User: The target is small ribosomal subunit protein eS24 from unclassified Candidatus Bathyarchaeota.

Target sequence: MDIEVLEEFYNPLLERREVRFQVKHPGSATPERFKVRQALREVFNVDLDRLFILRLVTKTGMNVSEGICHIYENPENVKYLVPRHIYVKNLPPEERAKLKEAR

Starting binder: SNYEKRQRLKRRLRRKMRELRRLLKKVESKDEPKIRRTLRAIEKILDSGGNIPAEEIKDYIALLIFYIDQLEEELKAAQ

Here is the predicted structure of the unmutated complex.
Amino acid sequence: MDIEVLEEFYNPLLERREVRFQVKHPGSATPERFKVRQALREVFNVDLDRLFILRLVTKTGMNVSEGICHIYENPENVKYLVPRHIYVKNLPPEERAKLKEAR
Amino acid sequence: SNYEKRQRLKRRLRRKMRELRRLLKKVESKDEPKIRRTLRAIEKILDSGGNIPAEEIKDYIALLIFYIDQLEEELKAAQ
């Protein structure tokens, strides 16, 4: 898959980078969210605990997905600024499955 | 409605701003200048009268809760 950064904005109040990006995945189904998160980590050279995908949507009939991710300057802010449902969606598939089974 | 949801979120944001200001009077924090700059910036955004997305208002609320929790911990440590 190929990542292209379309726009980037630094939000100084929230101390985070707000990134709009595209994923080109010719000959492939929509990439799994955690795989995209790992690819973005390599593009931005940051730890995973600072990078969260908010949205990832495949364009109809296309091998292209468009998304938004946030990169936090301070990982302490993540606990407050990343909603739990977003945090859970960004976990590896094994960890997500483990949380759904825990009851 | 979306308008009513945003108005409720704005009222909650203003309540958290007041709560944080009250805590700043009780706690001597090295972060006070940063927190006051943040409060001023949020107040300017609210006063602009623009259509602030609900998700953005929620982000500001979450940030203020973070500062409130920080100051409450500092207050407890000082007692």

Reply: Every structure and outcome here is a computed prediction, and none comes from an experiment.

User: The first binder swap is alanine 62 to glycine, in helix 3, where alanine rests against target Leu81. Do the predictions favour it or disfavour it?

Reply: They favour it, and this mutant becomes the parent. Gly62 only grazes target Tyr80 and Leu81. Losing the methyl group may ease crowding against that target helix.

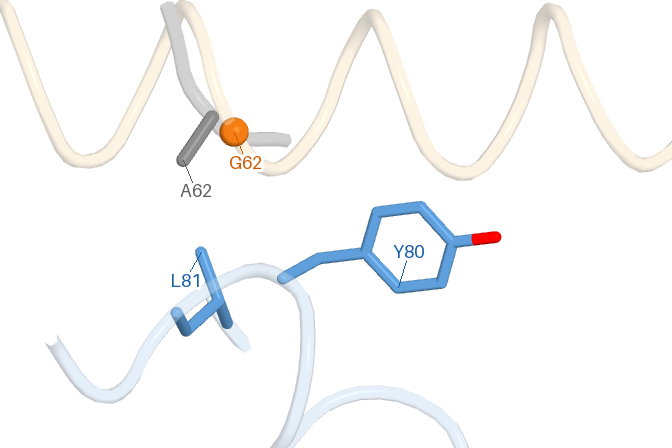
Alanine 62 to glycine beside target Tyr80 and Leu81, with old side chains gray, new ones orange and target residues blue. Only one of the repeated predictions is pictured each time, with dashes for its possible hydrogen bonds; the text goes by what most predictions agree on, which may be fewer bonds.

User: Next come lysine 34 to arginine, isoleucine 45 to lysine, tyrosine 60 to phenylalanine and aspartate 69 to tyrosine. In order, the originals pair with target Glu15, graze Leu13, cover Leu13 and Leu14, and hydrogen-bond to Tyr80. Which way does predicted affinity move?

Reply: Sharply downward. No reliable binding arrangement emerges, and no single swap can be blamed.

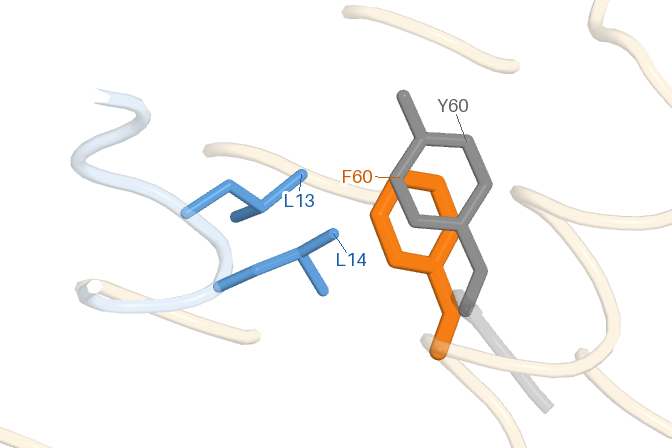
Tyrosine 60 to phenylalanine, with target Leu13 and Leu14.

User: Tyrosine 60 to methionine, on its own, replaces the ring over those leucines and would impair predicted recognition. True?

Reply: True. Met60 keeps target Leu13 but loses Leu14, while binder Ile42 replaces Ala41 against Leu13. A broad ring probably spans this hydrophobic loop better than a flexible chain.

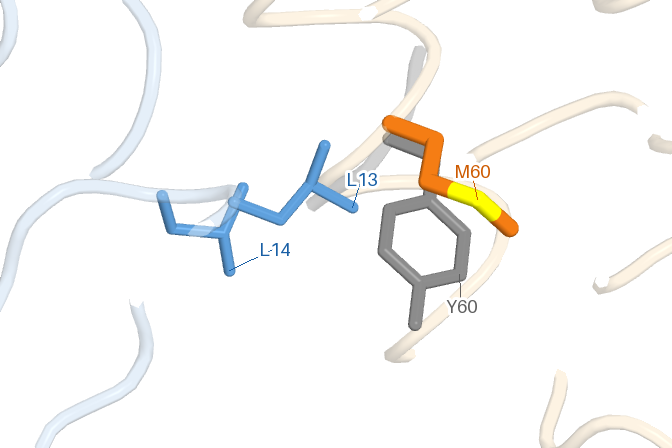
Tyrosine 60 to methionine, with target Leu13 and Leu14.

User: Take isoleucine 42 to arginine, tyrosine 60 to leucine, isoleucine 65 to phenylalanine and phenylalanine 66 to leucine. Ile42 brushes target Leu13, Tyr60 covers the leucines, Ile65 meets Tyr80, and Phe66 meets Glu76 and Tyr80. Would predicted binding suffer?

Reply: Yes, badly. The mutant finds no convincing placement, perhaps because both hydrophobic patches change at once.

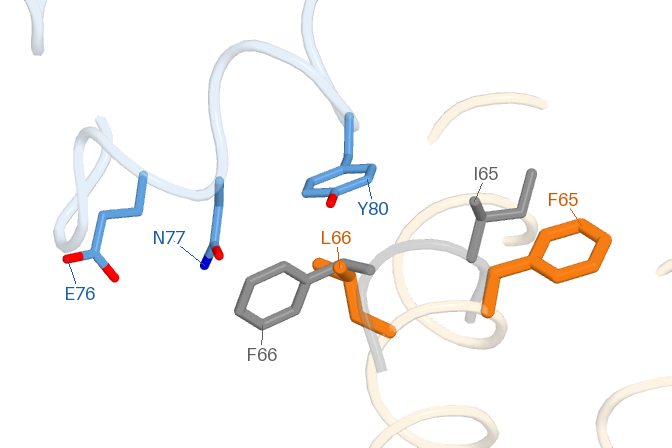
Phenylalanine 66 to leucine and isoleucine 65 to phenylalanine, with target Glu76, Asn77 and Tyr80.

User: Binder Asp59 lies against target Leu14 and forms a salt bridge with Arg16. True or false: aspartate 59 to alanine is predicted to bind less tightly than the parent.

Reply: True. Ala59 still touches Leu14, so the missing salt bridge is the likely cost.

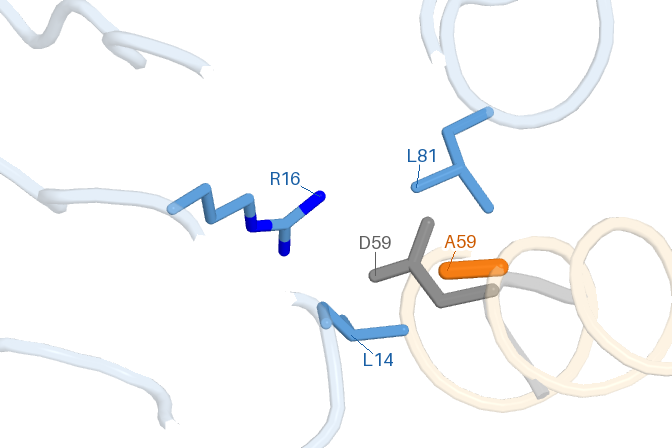
Aspartate 59 to alanine, with target Leu14, Arg16 and Leu81.

User: Combine aspartate 59 to alanine with glycine 62 to methionine, isoleucine 65 to valine and aspartate 69 to valine, those three all bordering target Tyr80. Is predicted binding favoured?

Reply: It is strongly disfavoured. The Arg16 bridge goes, neither valine holds Tyr80, and binder Thr38 and Leu63 release target Leu13. Binder Tyr60 gains a hydrogen bond to target Asn11, but binder Glu56 nears target Glu18, probably adding repulsion.

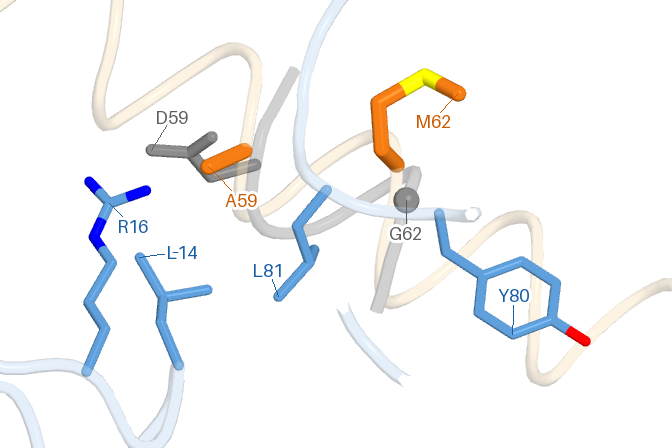
Aspartate 59 to alanine and glycine 62 to methionine, with target Leu14, Arg16, Tyr80 and Leu81.

User: Consider threonine 38 to tryptophan, tyrosine 60 to phenylalanine, glycine 62 to histidine and phenylalanine 66 to histidine. The first two positions touch target Leu13, the others border Tyr80. Where does computed affinity go?

Reply: Far down, with no dependable complex. Added bulk at 38 and 62 could crowd the interface, though neither swap is isolated.

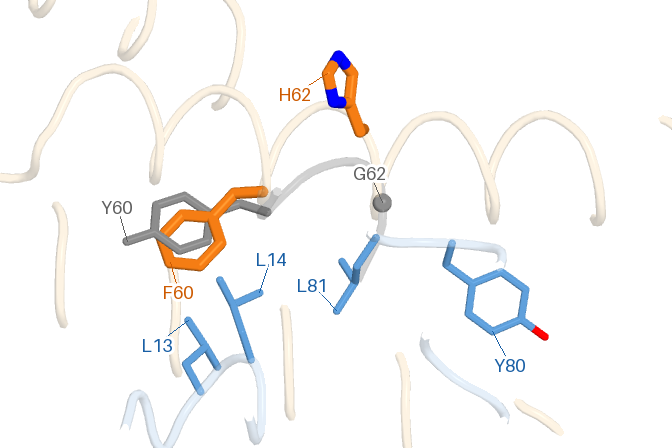
Tyrosine 60 to phenylalanine and glycine 62 to histidine, with target Leu13, Leu14, Tyr80 and Leu81.

User: Lysine 34 to proline, isoleucine 45 to methionine, tyrosine 60 to isoleucine and leucine 63 to valine alter target Glu15's partner and residues around Leu13 and Leu14. They would impair modelled recognition. True?

Reply: True, severely, and the binder's position becomes uncertain. Proline cannot form the salt bridge and may distort helix 2, while the shorter side chains may cover the leucines poorly.

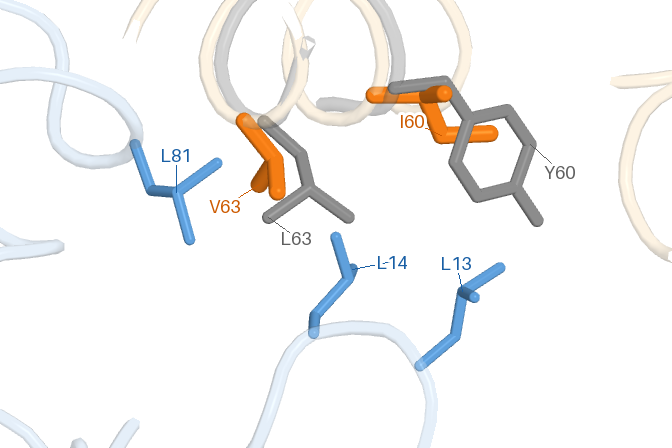
Leucine 63 to valine and tyrosine 60 to isoleucine, overlaid on the parent's pose, with target Leu13, Leu14 and Leu81.

User: Binder Ile42, in helix 2, only skims target Leu13. With isoleucine 42 to aspartate, would predicted binding suffer?

Reply: Yes, greatly. Asp42 skims Leu13 too, so contacts don't explain it. A charge may be costly in these oily surroundings, or unsettle the binder's fold.

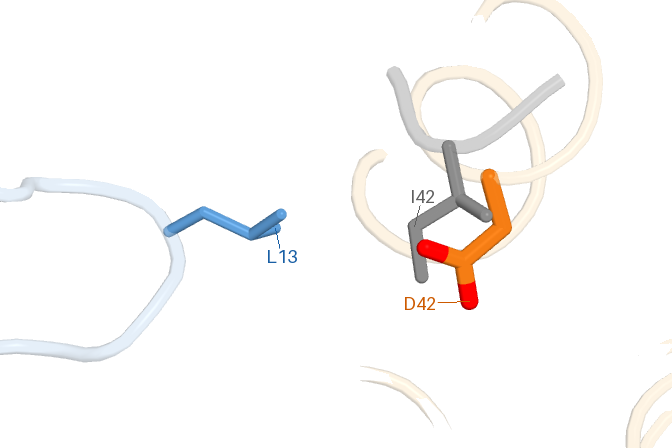
Isoleucine 42 to aspartate, with target Leu13.

User: Try threonine 38 to valine, aspartate 59 to serine, tyrosine 60 to isoleucine and aspartate 69 to serine, where the parent holds target Leu13, Leu14, Arg16 and Tyr80. True or false: modelled binding is weaker.

Reply: True. Val38 keeps Leu13 and Ser59 hydrogen-bonds to target Leu81's backbone, but the Arg16 bridge disappears, Ile60 misses Leu14 and Ser69 hardly reaches Tyr80. The losses apparently outweigh the gains.

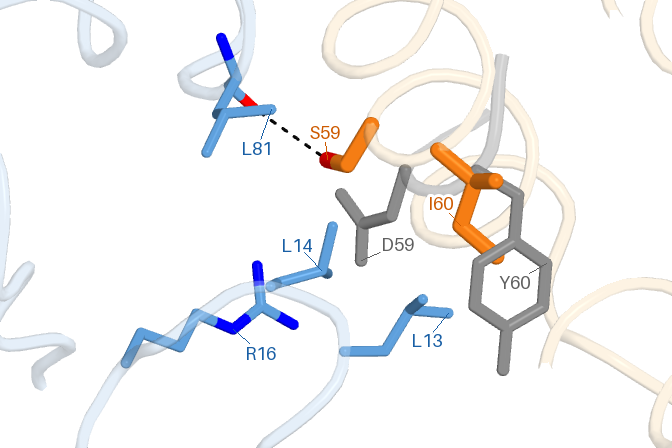
Aspartate 59 to serine and tyrosine 60 to isoleucine, with target Leu13, Leu14, Arg16 and Leu81.

User: Does aspartate 59 to phenylalanine, replacing target Arg16's partner, favour or disfavour predicted binding?

Reply: It disfavours it heavily. Phe59 meets target Leu14, Asn77 and Leu81, and the binder shifts. Its Glu56 takes over Arg16, but its Lys34 loses Glu15 and its Leu63 leaves the loop leucines. The ring seems to force a poorer fit.

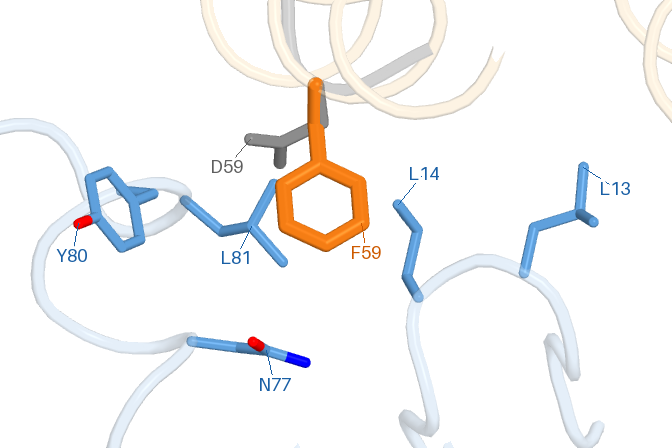
Aspartate 59 to phenylalanine, with the parent overlaid on the new pose, beside target Leu13, Leu14, Asn77, Tyr80 and Leu81.

User: Now alanine 41 to tyrosine, lysine 44 to glutamine, aspartate 59 to glutamate and phenylalanine 66 to methionine. Ala41 touches target Leu13, Lys44 has no lasting contact, Asp59 bridges Arg16, and Phe66 meets Glu76 and Tyr80. Which way does predicted affinity move?

Reply: It stays about level, so the parent stands. Tyr41 keeps Leu13, Glu59 keeps the bridge, and Met66 meets target Asn77 and Tyr80. The essential chemistry seems preserved.

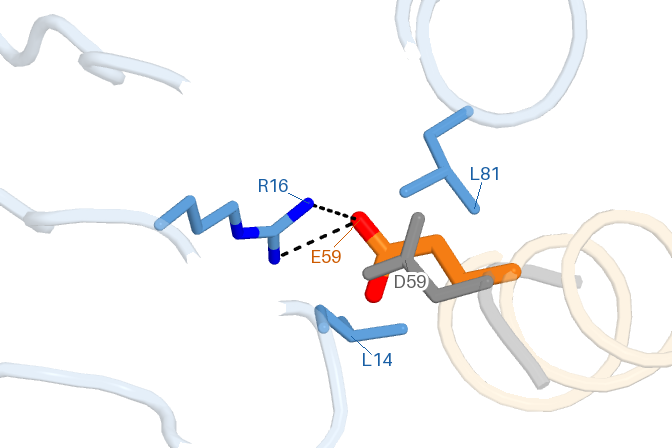
Aspartate 59 to glutamate, with target Leu14, Arg16 and Leu81.

User: Alanine 41 to leucine, at that same contact with target Leu13, would impair predicted recognition. True?

Reply: True. Leu41 makes only glancing contact. Tyrosine is tolerated in the previous mutant, so leucine's branched shape is a likelier problem than its size.

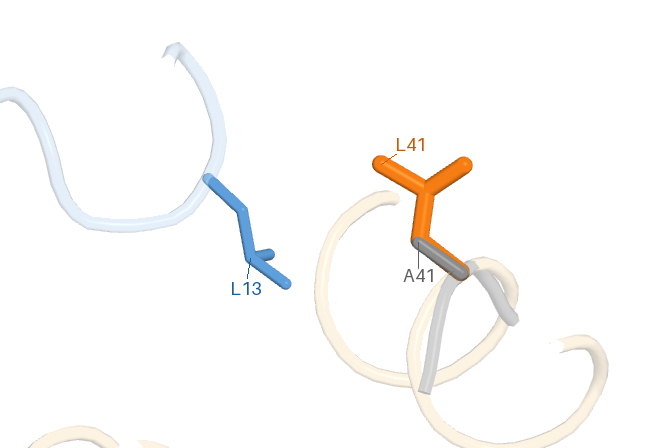
Alanine 41 to leucine, with target Leu13.

User: Take glutamate 55 to aspartate, glutamate 56 to tyrosine, phenylalanine 66 to methionine and lysine 76 to arginine. Only Phe66 has steady contacts, with target Glu76 and Tyr80. Would modelled binding suffer?

Reply: No, it improves, making this the parent. Tyr56 lies against target Leu14 and Glu18 and hydrogen-bonds to Glu18. Met66 meets target Asn77 and Tyr80, while Asp55 and Arg76 stay unengaged. Tyr56's added contacts plausibly help, but no mutant isolates it.

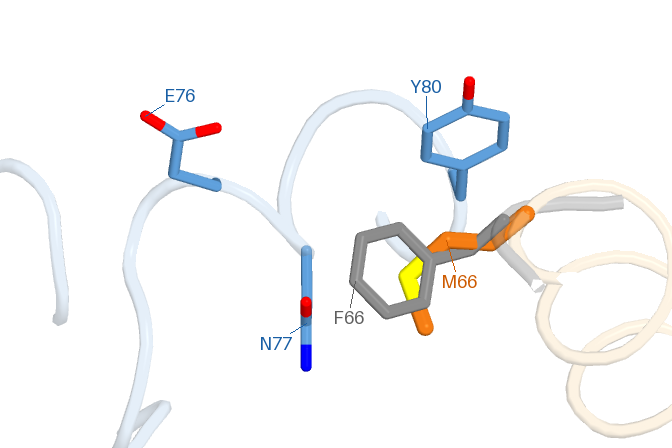
Phenylalanine 66 to methionine, with target Glu76, Asn77 and Tyr80.

User: Binder Ile65 leans on target Tyr80. True or false: isoleucine 65 to tyrosine weakens predicted binding.

Reply: False; it is roughly equal, and the parent keeps isoleucine. Tyr65 makes the same contact, so the ring apparently adds little.

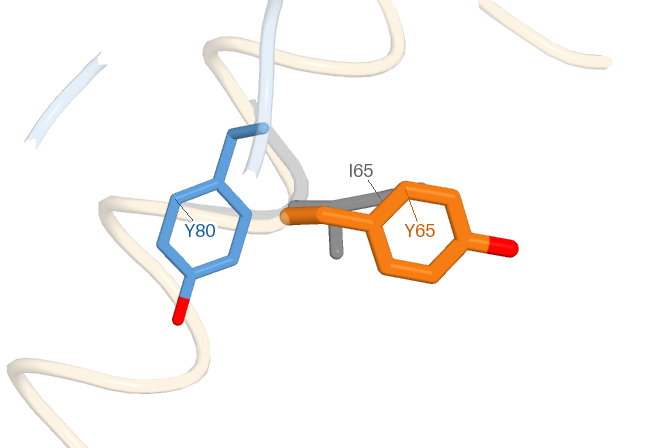
Isoleucine 65 to tyrosine, with target Tyr80.

User: Binder Ile45 just reaches target Leu13. Does isoleucine 45 to valine favour predicted binding?

Reply: It disfavours it. Val45 loses that touch, and being smaller may also loosen the binder's own packing.

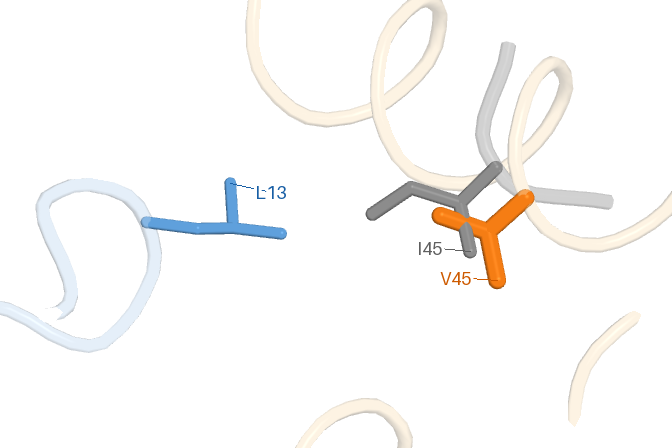
Isoleucine 45 to valine, with target Leu13.

User: Consider alanine 41 to methionine, tyrosine 56 to arginine, isoleucine 65 to valine and aspartate 69 to glutamate. Ala41 touches target Leu13, Tyr56 holds Leu14 and Glu18, and the others meet Tyr80. Where does computed affinity go?

Reply: Downward. Met41, Val65 and Glu69 keep their partners. Arg56 bridges target Glu18 but approaches the like-charged Arg16, and both it and binder Tyr60 lose Leu14. Repulsion and lost packing may share the blame.

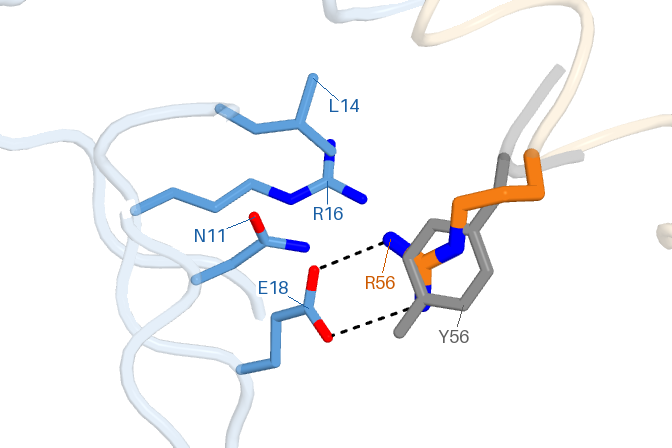
Tyrosine 56 to arginine, with target Asn11, Leu14, Arg16 and Glu18.

User: Binder Asp69 nestles against target Tyr80 and hydrogen-bonds to it. Aspartate 69 to asparagine would impair predicted recognition. True?

Reply: True. Asn69 keeps the hydrogen bond but loses the packing, and a neutral amide probably accepts that bond more weakly than a carboxylate.

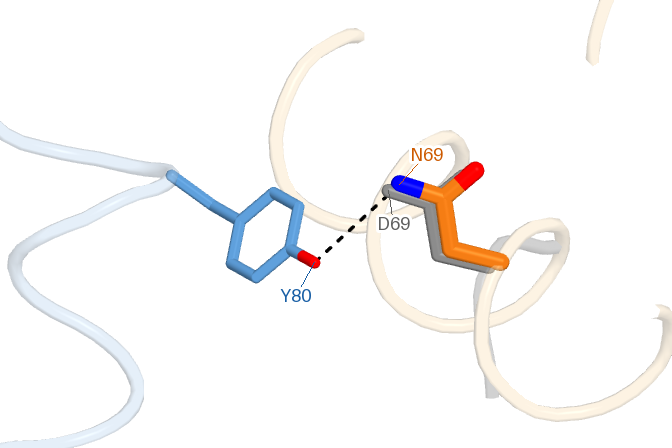
Aspartate 69 to asparagine, with target Tyr80.

User: Which design comes out best, and what does this target want?

Reply: The best carries Asp55, Tyr56, Gly62, Met66 and Arg76. It is predicted to bind far better than the start, through a confidently modelled interface.

Final binder: SNYEKRQRLKRRLRRKMRELRRLLKKVESKDEPKIRRTLRAIEKILDSGGNIPADYIKDYIGLLIMYIDQLEEELRAAQ

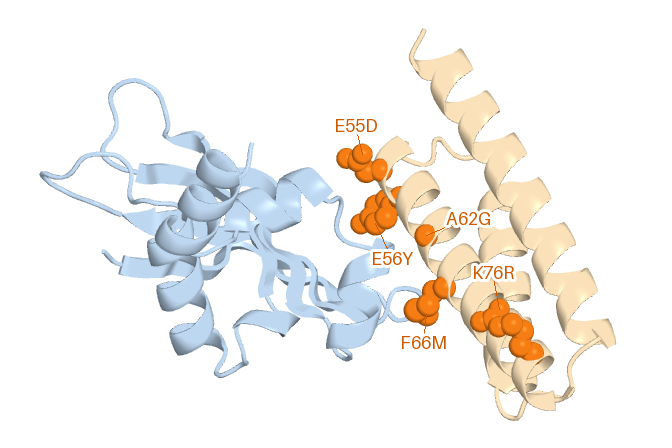
The final complex, with target pale blue, binder pale orange and changed side chains as orange spheres.

The predictions favour covering target Leu13 and Leu14 with binder Tyr60 and Leu63, supported by Thr38, Ala41, Ile42 and Ile45. Around that loop, they favour an acid at 59 for target Arg16, lysine at 34 for Glu15, and probably tyrosine at 56 for Leu14 and Glu18. Against target Tyr80, they favour glycine at 62, isoleucine or tyrosine at 65, methionine or phenylalanine at 66, and aspartate at 69.

They argue against removing the charge at 59 or 69, giving up Tyr60, putting leucine at 41 or aspartate at 42, and shortening Ile45. Even binder residues that scarcely reach the target can matter.